Scientist: The target is Probable molybdenum cofactor guanylyltransferase, from Bacillota, and the binder is a small helical protein.

Target sequence: MEVSGIILAGGRSSRMGRDKTLLSFNNETLIERTLNKLAGVVDEIIIASNHTAKYNCSGVKEVPDHYPGLGPLAGLHAGLLAAQYQYAFVVSCDMPLFTGELARYLLARRSGYDVIAPAIRQRWEPLCAVYSRSCIGPIEQCLQAGVSQVYQFYPLVRVLKIAEPELQAVGNLEELFYNLNTPGDLTRLDQNGRYVK

Starting binder sequence: MTKEEKSKKDKKELRKLAKEALKAMGDPKKLQKILIQILGMLASPDVELDGREEEMLEMMKEAFQAFKDKDYERVKEILEEFIKKI

In silico complex, binder last:
């Protein structure tokens, strides 16, 4: 496939009371689970973490961003700069329940676009989406303009929206796009890290 | 906030930004920043322009393309039309 995977791990862990990327389910940390899911899908993995050696995963690049303090857009920028392939599947560590099938589905739609992104109830899911390295320039322009939301660079590039009806064929949308932001969010996961309805 | 109140607020802010862009025509770096800010606001799923959201976004995408082509007269024309339509 000749594609990259980028894990956005520079998020806020303070609301969890501990570093969420190191939370463990069934003897795997959250970051390890993400790595294992991507290993069957992508040909390289990059962690954008605001550190150079936090996780020390064999065969995985760890990169800090060039625009510190500017959130996920800065992490995406750093990840794309480090990527050796034209397209990357990008996922936030906050979204532990994405699947390799979702990633493969989005990657398969890449031809002719700079961004392939889900939209759920009229909201982009920009932290579980496919990006081309062609986005680097537009992203830099947005970072320099003080624009804070990832989807805000989308008008500058060719975007394929993957809408809710199409996504429902890929899996349960509430589960796939579930976010872990607070300790209360852990109540939707069992002791094996699986979604509890 | 009602849909009508949101619409008035969004139109006022977009009009303000477009007027600032016109004042920045002699400063390409500042102009670029303001055009990107307008595009970013128009890209938000929450922006309310009485059903004209797509039209106004496409208009400003054309303005940004003109900016990249260094066609500053065209950028000015589009900004003036944007202010009138918003």

Every structure we discuss is a computed model, and every effect on binding is a computed interface score, not a laboratory measurement.

Scientist: The first round changes two residues on the binder's helix 3: K61H and F64L. How do they do together?

Colleague: The pair comes out far behind the starting design in the prediction, so the start remains the running best. K61 rests against the target's P155, and H61 still does, while its side chain adds an H-bond to P155's backbone. F64 packs on the target's L156, but L64 hardly reaches it. Nearby, the binder's I36 loses its packing on Q141 and A145. A likely reason is the smaller, non-aromatic side chain at 64, though K61H changes at the same time.

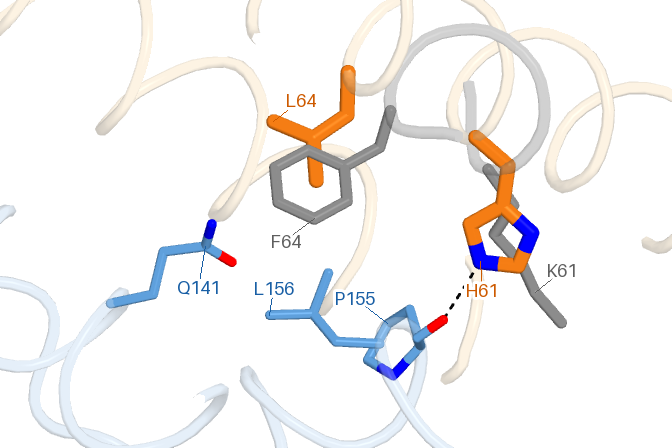
The K61H and F64L edits, with the old side chains in gray, the new ones in orange and the target's Q141, P155 and L156 in blue. The close-ups each come from a single predicted structure, whose polar contacts are dashed; the discussion ignores those that don't recur across predictions.

Scientist: The next round puts three acids on the binder: K33E and I36E on helix 2, and K61E on helix 3. What happens?

Colleague: The trio is predicted to impair binding severely, and the running best stands. In that design, K33 packs on the target's A145, I36 sits against Q141, C142 and A145, and K61 lies on P155. With three glutamates the model finds no reliable placement, so there are no new contacts to read. I infer that a negative charge suits I36's place poorly, because that side chain is apolar and largely meets apolar surface.

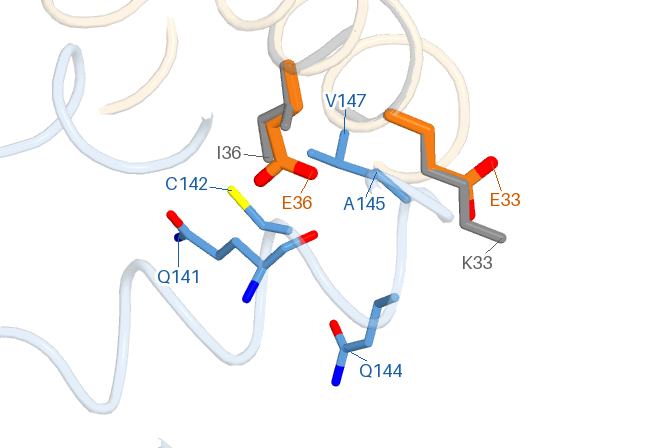
The I36E and K33E edits, with the variant laid onto the earlier design's pose, near the target's Q141, C142, Q144, A145 and V147.

Scientist: What about G40N, in the middle of helix 2, combined with K61E on helix 3?

Colleague: This round is computed to be strongly unfavorable, so neither edit is kept. The binder's G40 has no side chain, and its backbone makes an H-bond to the target's Q152. K61 covers P155. Once both are changed, the predicted placement can't be trusted. Asparagine may simply be too bulky for a spot where the backbone comes so close to the target, but K61E could account for some or all of the loss.

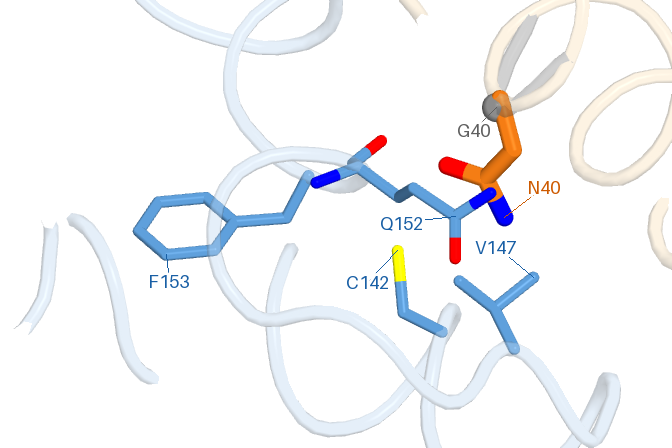
The G40N edit, with the variant laid onto the earlier design's pose, near the target's C142, V147, Q152 and F153.

Scientist: Now three edits at once: K33R and L39F on helix 2, and A43K in the loop that follows it. Does the running best change?

Colleague: No, the three together come out far behind in the prediction. L39 and A43 both pack on the target's P155, while K33 packs on A145. The altered binder has no dependable pose, so the fate of those contacts is unknown. One plausible problem is A43K, which sets a long, charged side chain where a small apolar one lies against a proline. The round can't separate that from the other two edits.

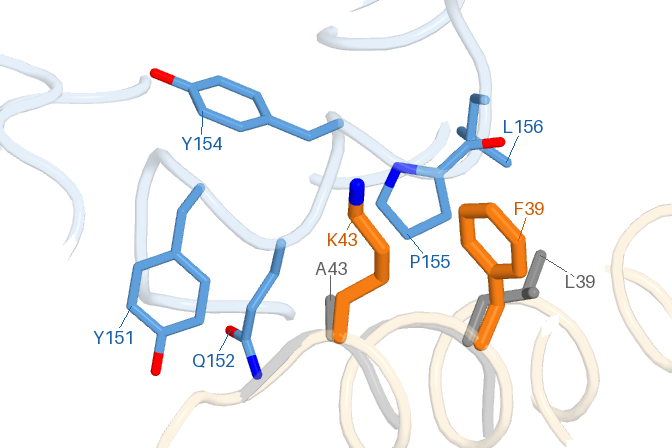
The A43K and L39F edits, with the variant laid onto the earlier design's pose, near the target's Y151, Q152, Y154, P155 and L156.

Scientist: The next set looks milder: D46E in the loop, with L57M and K61S on helix 3.

Colleague: It is still predicted to impair binding, though by less than the earlier rounds, and the running best is unchanged. E46 keeps D46's salt bridge with the target's R123, and M57 still packs on P155 as L57 does. The visible difference is at 61, where K61 covers P155 and S61 makes no steady contact. Serine's short side chain probably leaves that proline less covered.

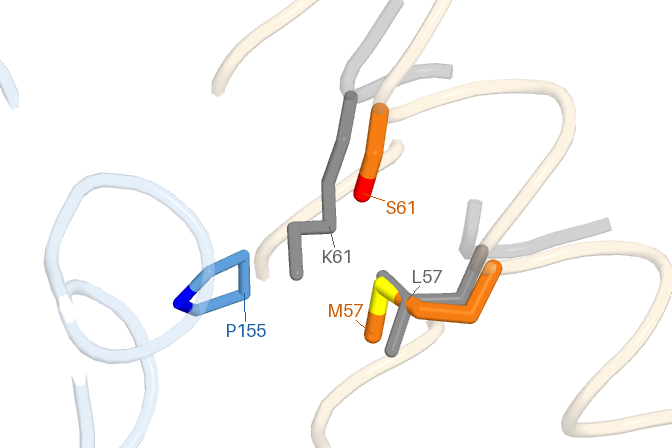
The L57M and K61S edits beside the target's P155.

Scientist: Next come A43D in the loop and R52L on helix 3. Does R52 touch the target at all?

Colleague: The round is computed to be strongly unfavorable, and R52 has no steady contact either before or after the edit. D43 still packs on the target's P155, as A43 does, but the surroundings move: K33 leaves A145, and I36 gives up Q141 and A145 for V147. An acid against an apolar proline is a reasonable suspect, though R52L is not ruled out.

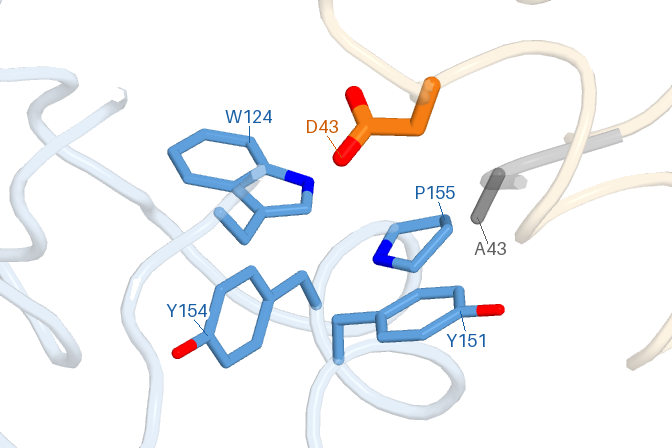
The A43D edit near the target's W124, Y151, Y154 and P155.

Scientist: This round enlarges two small residues: G40Q on helix 2 and S44F in the loop.

Colleague: The pair is predicted to impair binding by a wide margin, so G40 and S44 stay. G40 offers its backbone to the target's Q152, and S44 packs on Y151. The model has no trustworthy placement for the edited binder. Size is the likeliest difficulty, since both new side chains are much larger than the ones they replace, and G40N is also bulky and also falls behind.

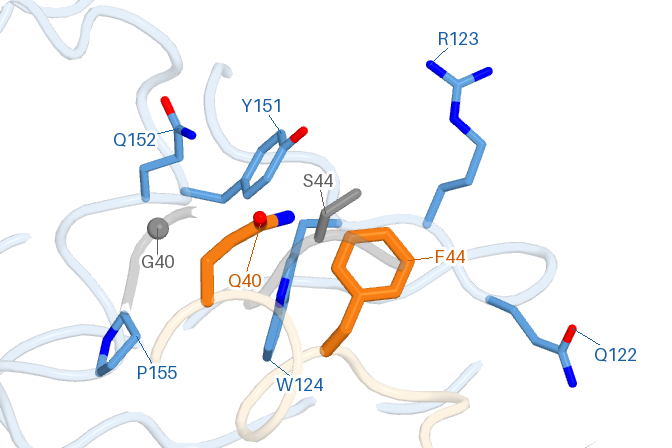
The G40Q and S44F edits near the target's Q122, R123, W124, Y151, Q152 and P155.

Scientist: K33F and I36D are both on helix 2. One adds an aromatic ring, the other a charge. Which way does it go?

Colleague: It comes out far behind in the prediction, and the running best holds. I36 packs on the target's Q141, C142 and A145, with K33 beside it on A145. The variant's pose is too uncertain to show what F33 and D36 do. As with I36E, a charge replaces an apolar side chain at the heart of the helix 2 contact, which probably costs more than it gives.

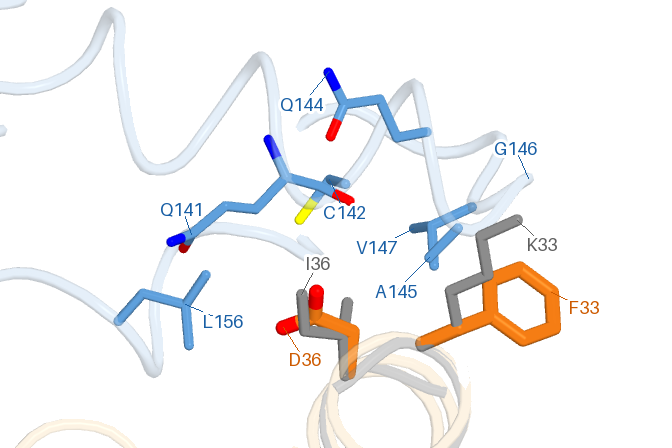
The I36D and K33F edits, with the variant laid onto the earlier design's pose, near the target's Q141, C142, Q144, A145, G146, V147 and L156.

Scientist: Then K33S on helix 2, with D46P in the loop.

Colleague: That pair is computed to be unfavorable, though not drastically so. S33 still packs on the target's A145, as K33 does. D46 forms a salt bridge with R123, whereas P46 has only a marginal contact there. Losing a negative charge opposite a positive one may explain part of the drop, but the edits aren't separated.

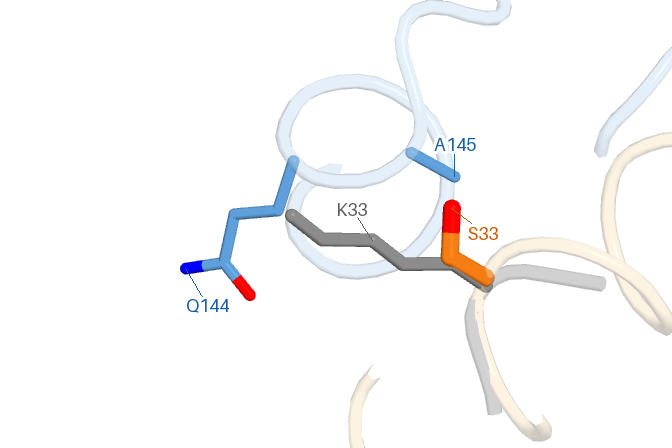
The K33S edit near the target's Q144 and A145.

Scientist: What about Q32S and I36A on helix 2, with K61Y on helix 3?

Colleague: The three together are predicted to impair binding badly, so all are dropped. Q32 makes only slight contact with the target's Q141, while I36 packs on Q141, C142 and A145, and K61 on P155. No reliable pose emerges for the new side chains. Alanine is apolar like isoleucine but much smaller, so I'd guess that it covers this patch less well.

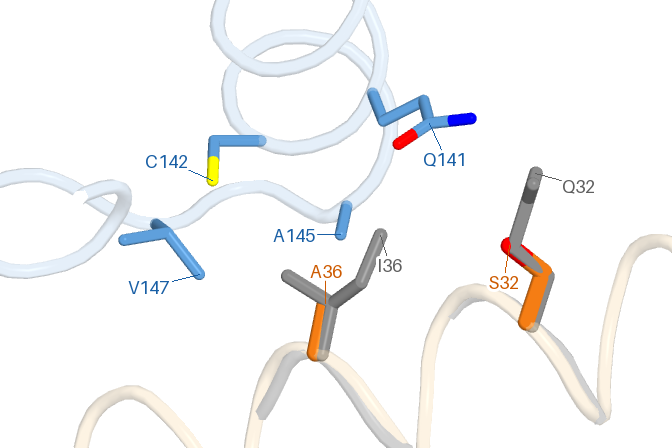
The I36A and Q32S edits, with the variant laid onto the earlier design's pose, near the target's Q141, C142, A145 and V147.

Scientist: K33F returns, this time with P45S in the loop. Does a different partner help?

Colleague: No, the pair comes out far behind in the prediction. F33 does pack on the target's A145, as K33 does, yet I36 loses its own contact there. P45 packs on R123 and Y151, and S45 has only a backbone H-bond to Y151 in its place. Serine's smaller, polar side chain probably offers Y151 less to pack against.

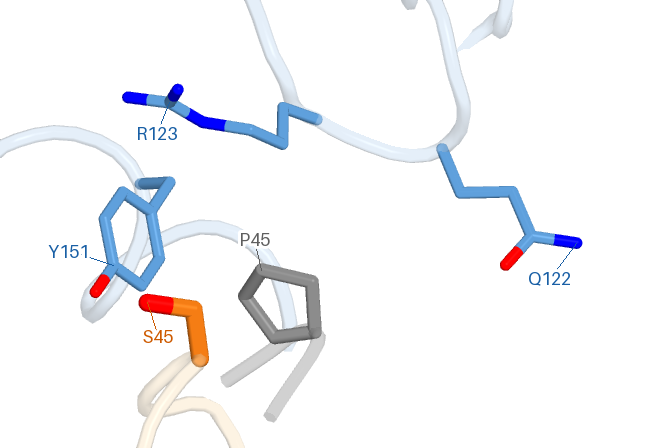
The P45S edit near the target's Q122, R123 and Y151.

Scientist: Next are S44G in the loop and F64W on helix 3, so one side chain vanishes and another grows.

Colleague: This round is predicted to improve binding, and both edits carry forward into a new running best. S44 packs on the target's Y151, and G44 hardly meets it. F64 packs on L156 alone, while W64 packs on both L156 and Q141. The larger aromatic surface is the probable source of the gain, although S44G isn't tested separately.

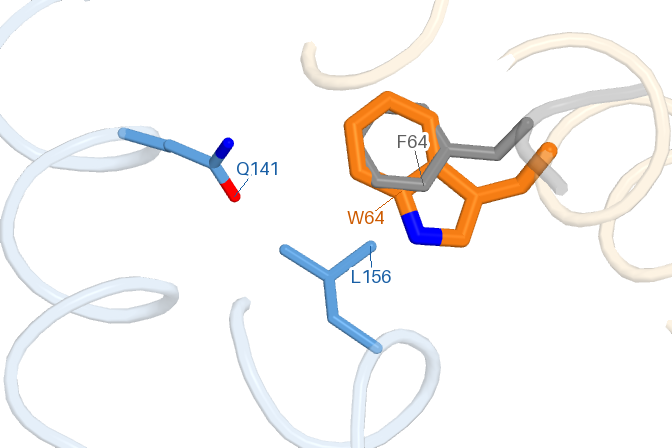
The F64W edit near the target's Q141 and L156.

Scientist: With G44 and W64 in place, the following round tries K33E and M41L on helix 2, and A43K in the loop.

Colleague: The trio is computed to be strongly unfavorable. The binder shifts on the target, and E33 keeps only faint contact with A145 and V147. M41's slight touch on Q152 disappears with L41. K43 actually gains, packing on Y154, P155 and V159 with a backbone H-bond to W124, but Q37 loses its side-chain H-bond to A145's backbone and I36 leaves Q141 and A145. More contacts at one residue evidently don't make up for the shift.

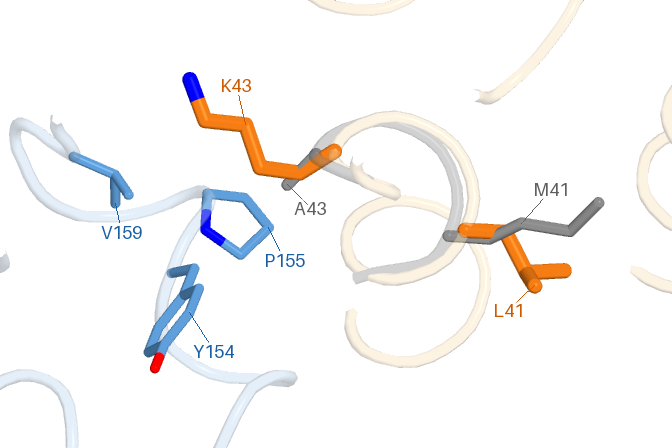
The A43K and M41L edits, with the old binder laid onto the new pose, near the target's Y154, P155 and V159.

Scientist: Now V47P in the loop and W64Y on helix 3.

Colleague: Together they come out far behind in the prediction, and the running best keeps V47 and W64. Neither V47 nor P47 has a steady contact here. Y64 still packs on the target's Q141 and L156 and even adds an H-bond to Q141. The pose shifts, however, and K33 and I36 trade A145 for V147. The contacts at 64 don't explain so large a drop.

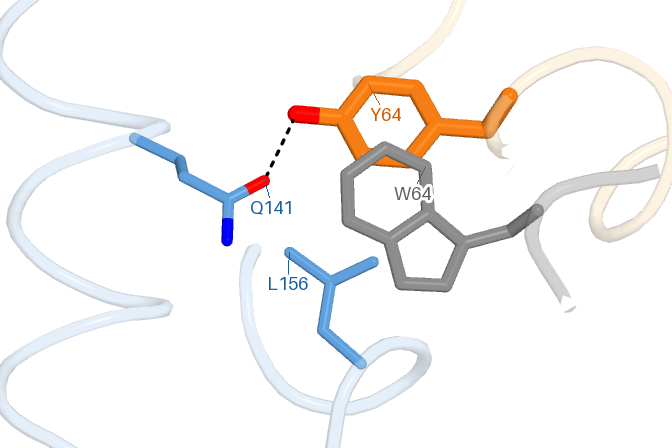
The W64Y edit near the target's Q141 and L156.

Scientist: The next three are Q32H on helix 2, D46F in the loop and W64Q on helix 3.

Colleague: This set is predicted to impair binding heavily. H32 packs on the target's A145, and F46 swaps D46's salt bridge with R123 for packing on A119 and Q122. Q64, though, keeps only a weak touch on Q141, where W64 packs on Q141 and L156. The pose moves too, with I36 losing Q141 and A145. Replacing an aromatic side chain with a smaller polar one is a likely contributor.

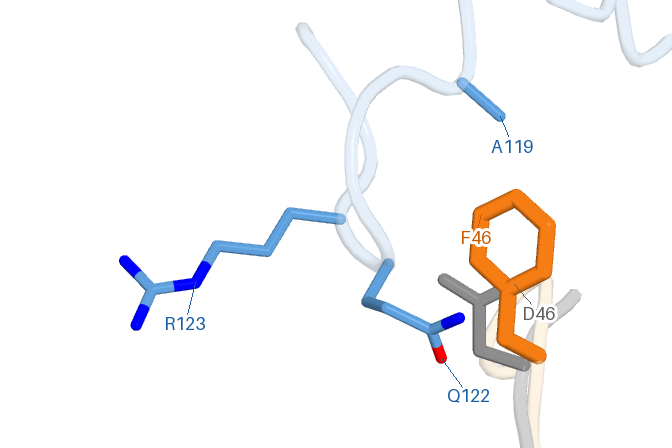
The D46F edit, with the old binder laid onto the new pose, near the target's A119, Q122 and R123.

Scientist: V47P comes back, now with S7E on helix 1 and G40A on helix 2. W64 stays.

Colleague: This round comes out ahead in the prediction, so all three edits join the running best. S7 and E7 both lack steady contact. A40 keeps G40's backbone H-bond to the target's Q152 and adds packing on Q152 and V147. V47 touches nothing steadily, but P47 packs on A119, R123, W124 and K161. E48 gains a salt bridge with K161, while D46 gives up its own with R123 and packs on Q122. Added apolar contact from two compact side chains may help, but the round doesn't divide the credit.

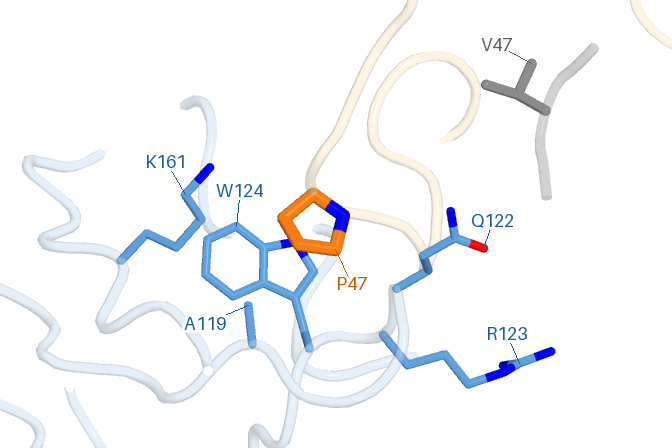
The V47P edit, with the old binder laid onto the new pose, near the target's A119, Q122, R123, W124 and K161.

Scientist: The next round pairs P47V in the loop with W64Y on helix 3.

Colleague: It is computed to be strongly unfavorable, so P47 and W64 stay. V47 loses all of P47's packing, and the E48 salt bridge with the target's K161 goes as well. Y64 gains an H-bond to Q141 but packs only on L156. The lost loop contacts fit the result, though W64Y may matter as much.

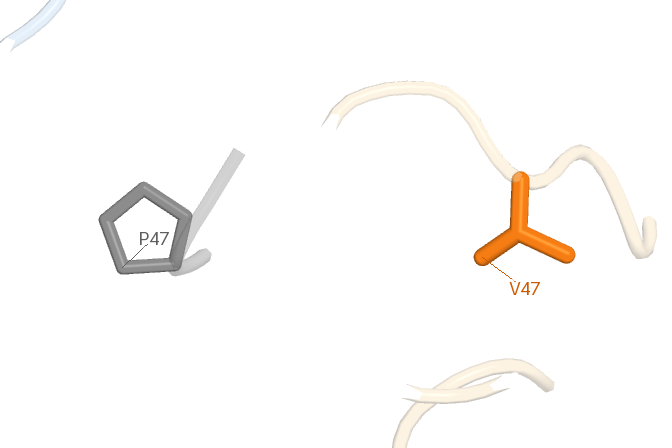
The P47V edit, with the old binder laid onto the new pose; no target residue is close enough to be drawn.

Scientist: That was the last round. Which design finishes as the best?

Colleague: The one carrying S7E, G40A, S44G, V47P and F64W, which is predicted to bind far better than the start.

Final binder sequence: MTKEEKEKKDKKELRKLAKEALKAMGDPKKLQKILIQILAMLAGPDPELDGREEEMLEMMKEAWQAFKDKDYERVKEILEEFIKKI

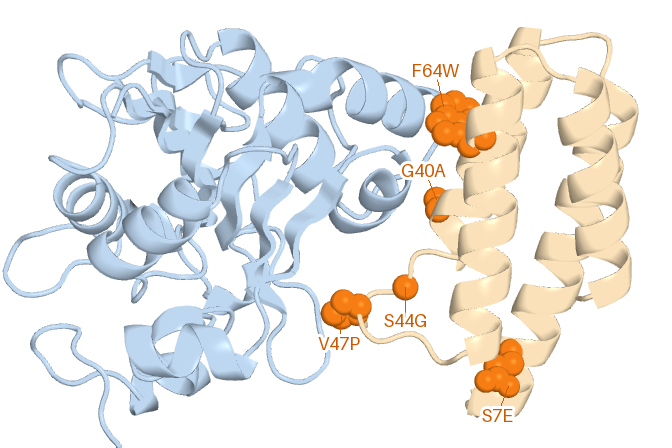
The whole final complex, with the target in pale blue, the binder in pale orange and the side chains that differ from the start as orange spheres.

Scientist: So what does this target want from a binder?

Colleague: The predictions favor an apolar core with a few well-placed polar contacts. On helix 2, I36 covers the target's Q141, C142 and A145; E, D and A there all sit in rounds that fall far behind, so a large apolar side chain looks best. K33 packs on A145, and none of the four replacements tried comes out ahead. Q37 adds an H-bond to A145's backbone.

Position 40 favors something small: alanine is in an improved design, while N and Q are in poor ones. Around the target's P155, L39, A43, L57 and K61 form a shared contact. Charges at 43 are best avoided, and no change at 61 helps, though each was tested alongside other edits.

At 64, tryptophan is favored for packing on Q141 and L156. L, Y and Q all trail, and the tyrosine rounds suggest that an extra H-bond is no substitute.

In the loop, P45 meets Y151, and P47 can reach A119, R123, W124 and K161. P47 belongs to one improved design and one poor one, so its value seems to depend on the rest of the binder. The D46 salt bridge with R123 looks dispensable, since the best design lacks it, yet E, P and F at 46 don't come out ahead either.

Above all, the predictions favor judging an edit by the whole pose, because a new contact in one place often comes with losses elsewhere.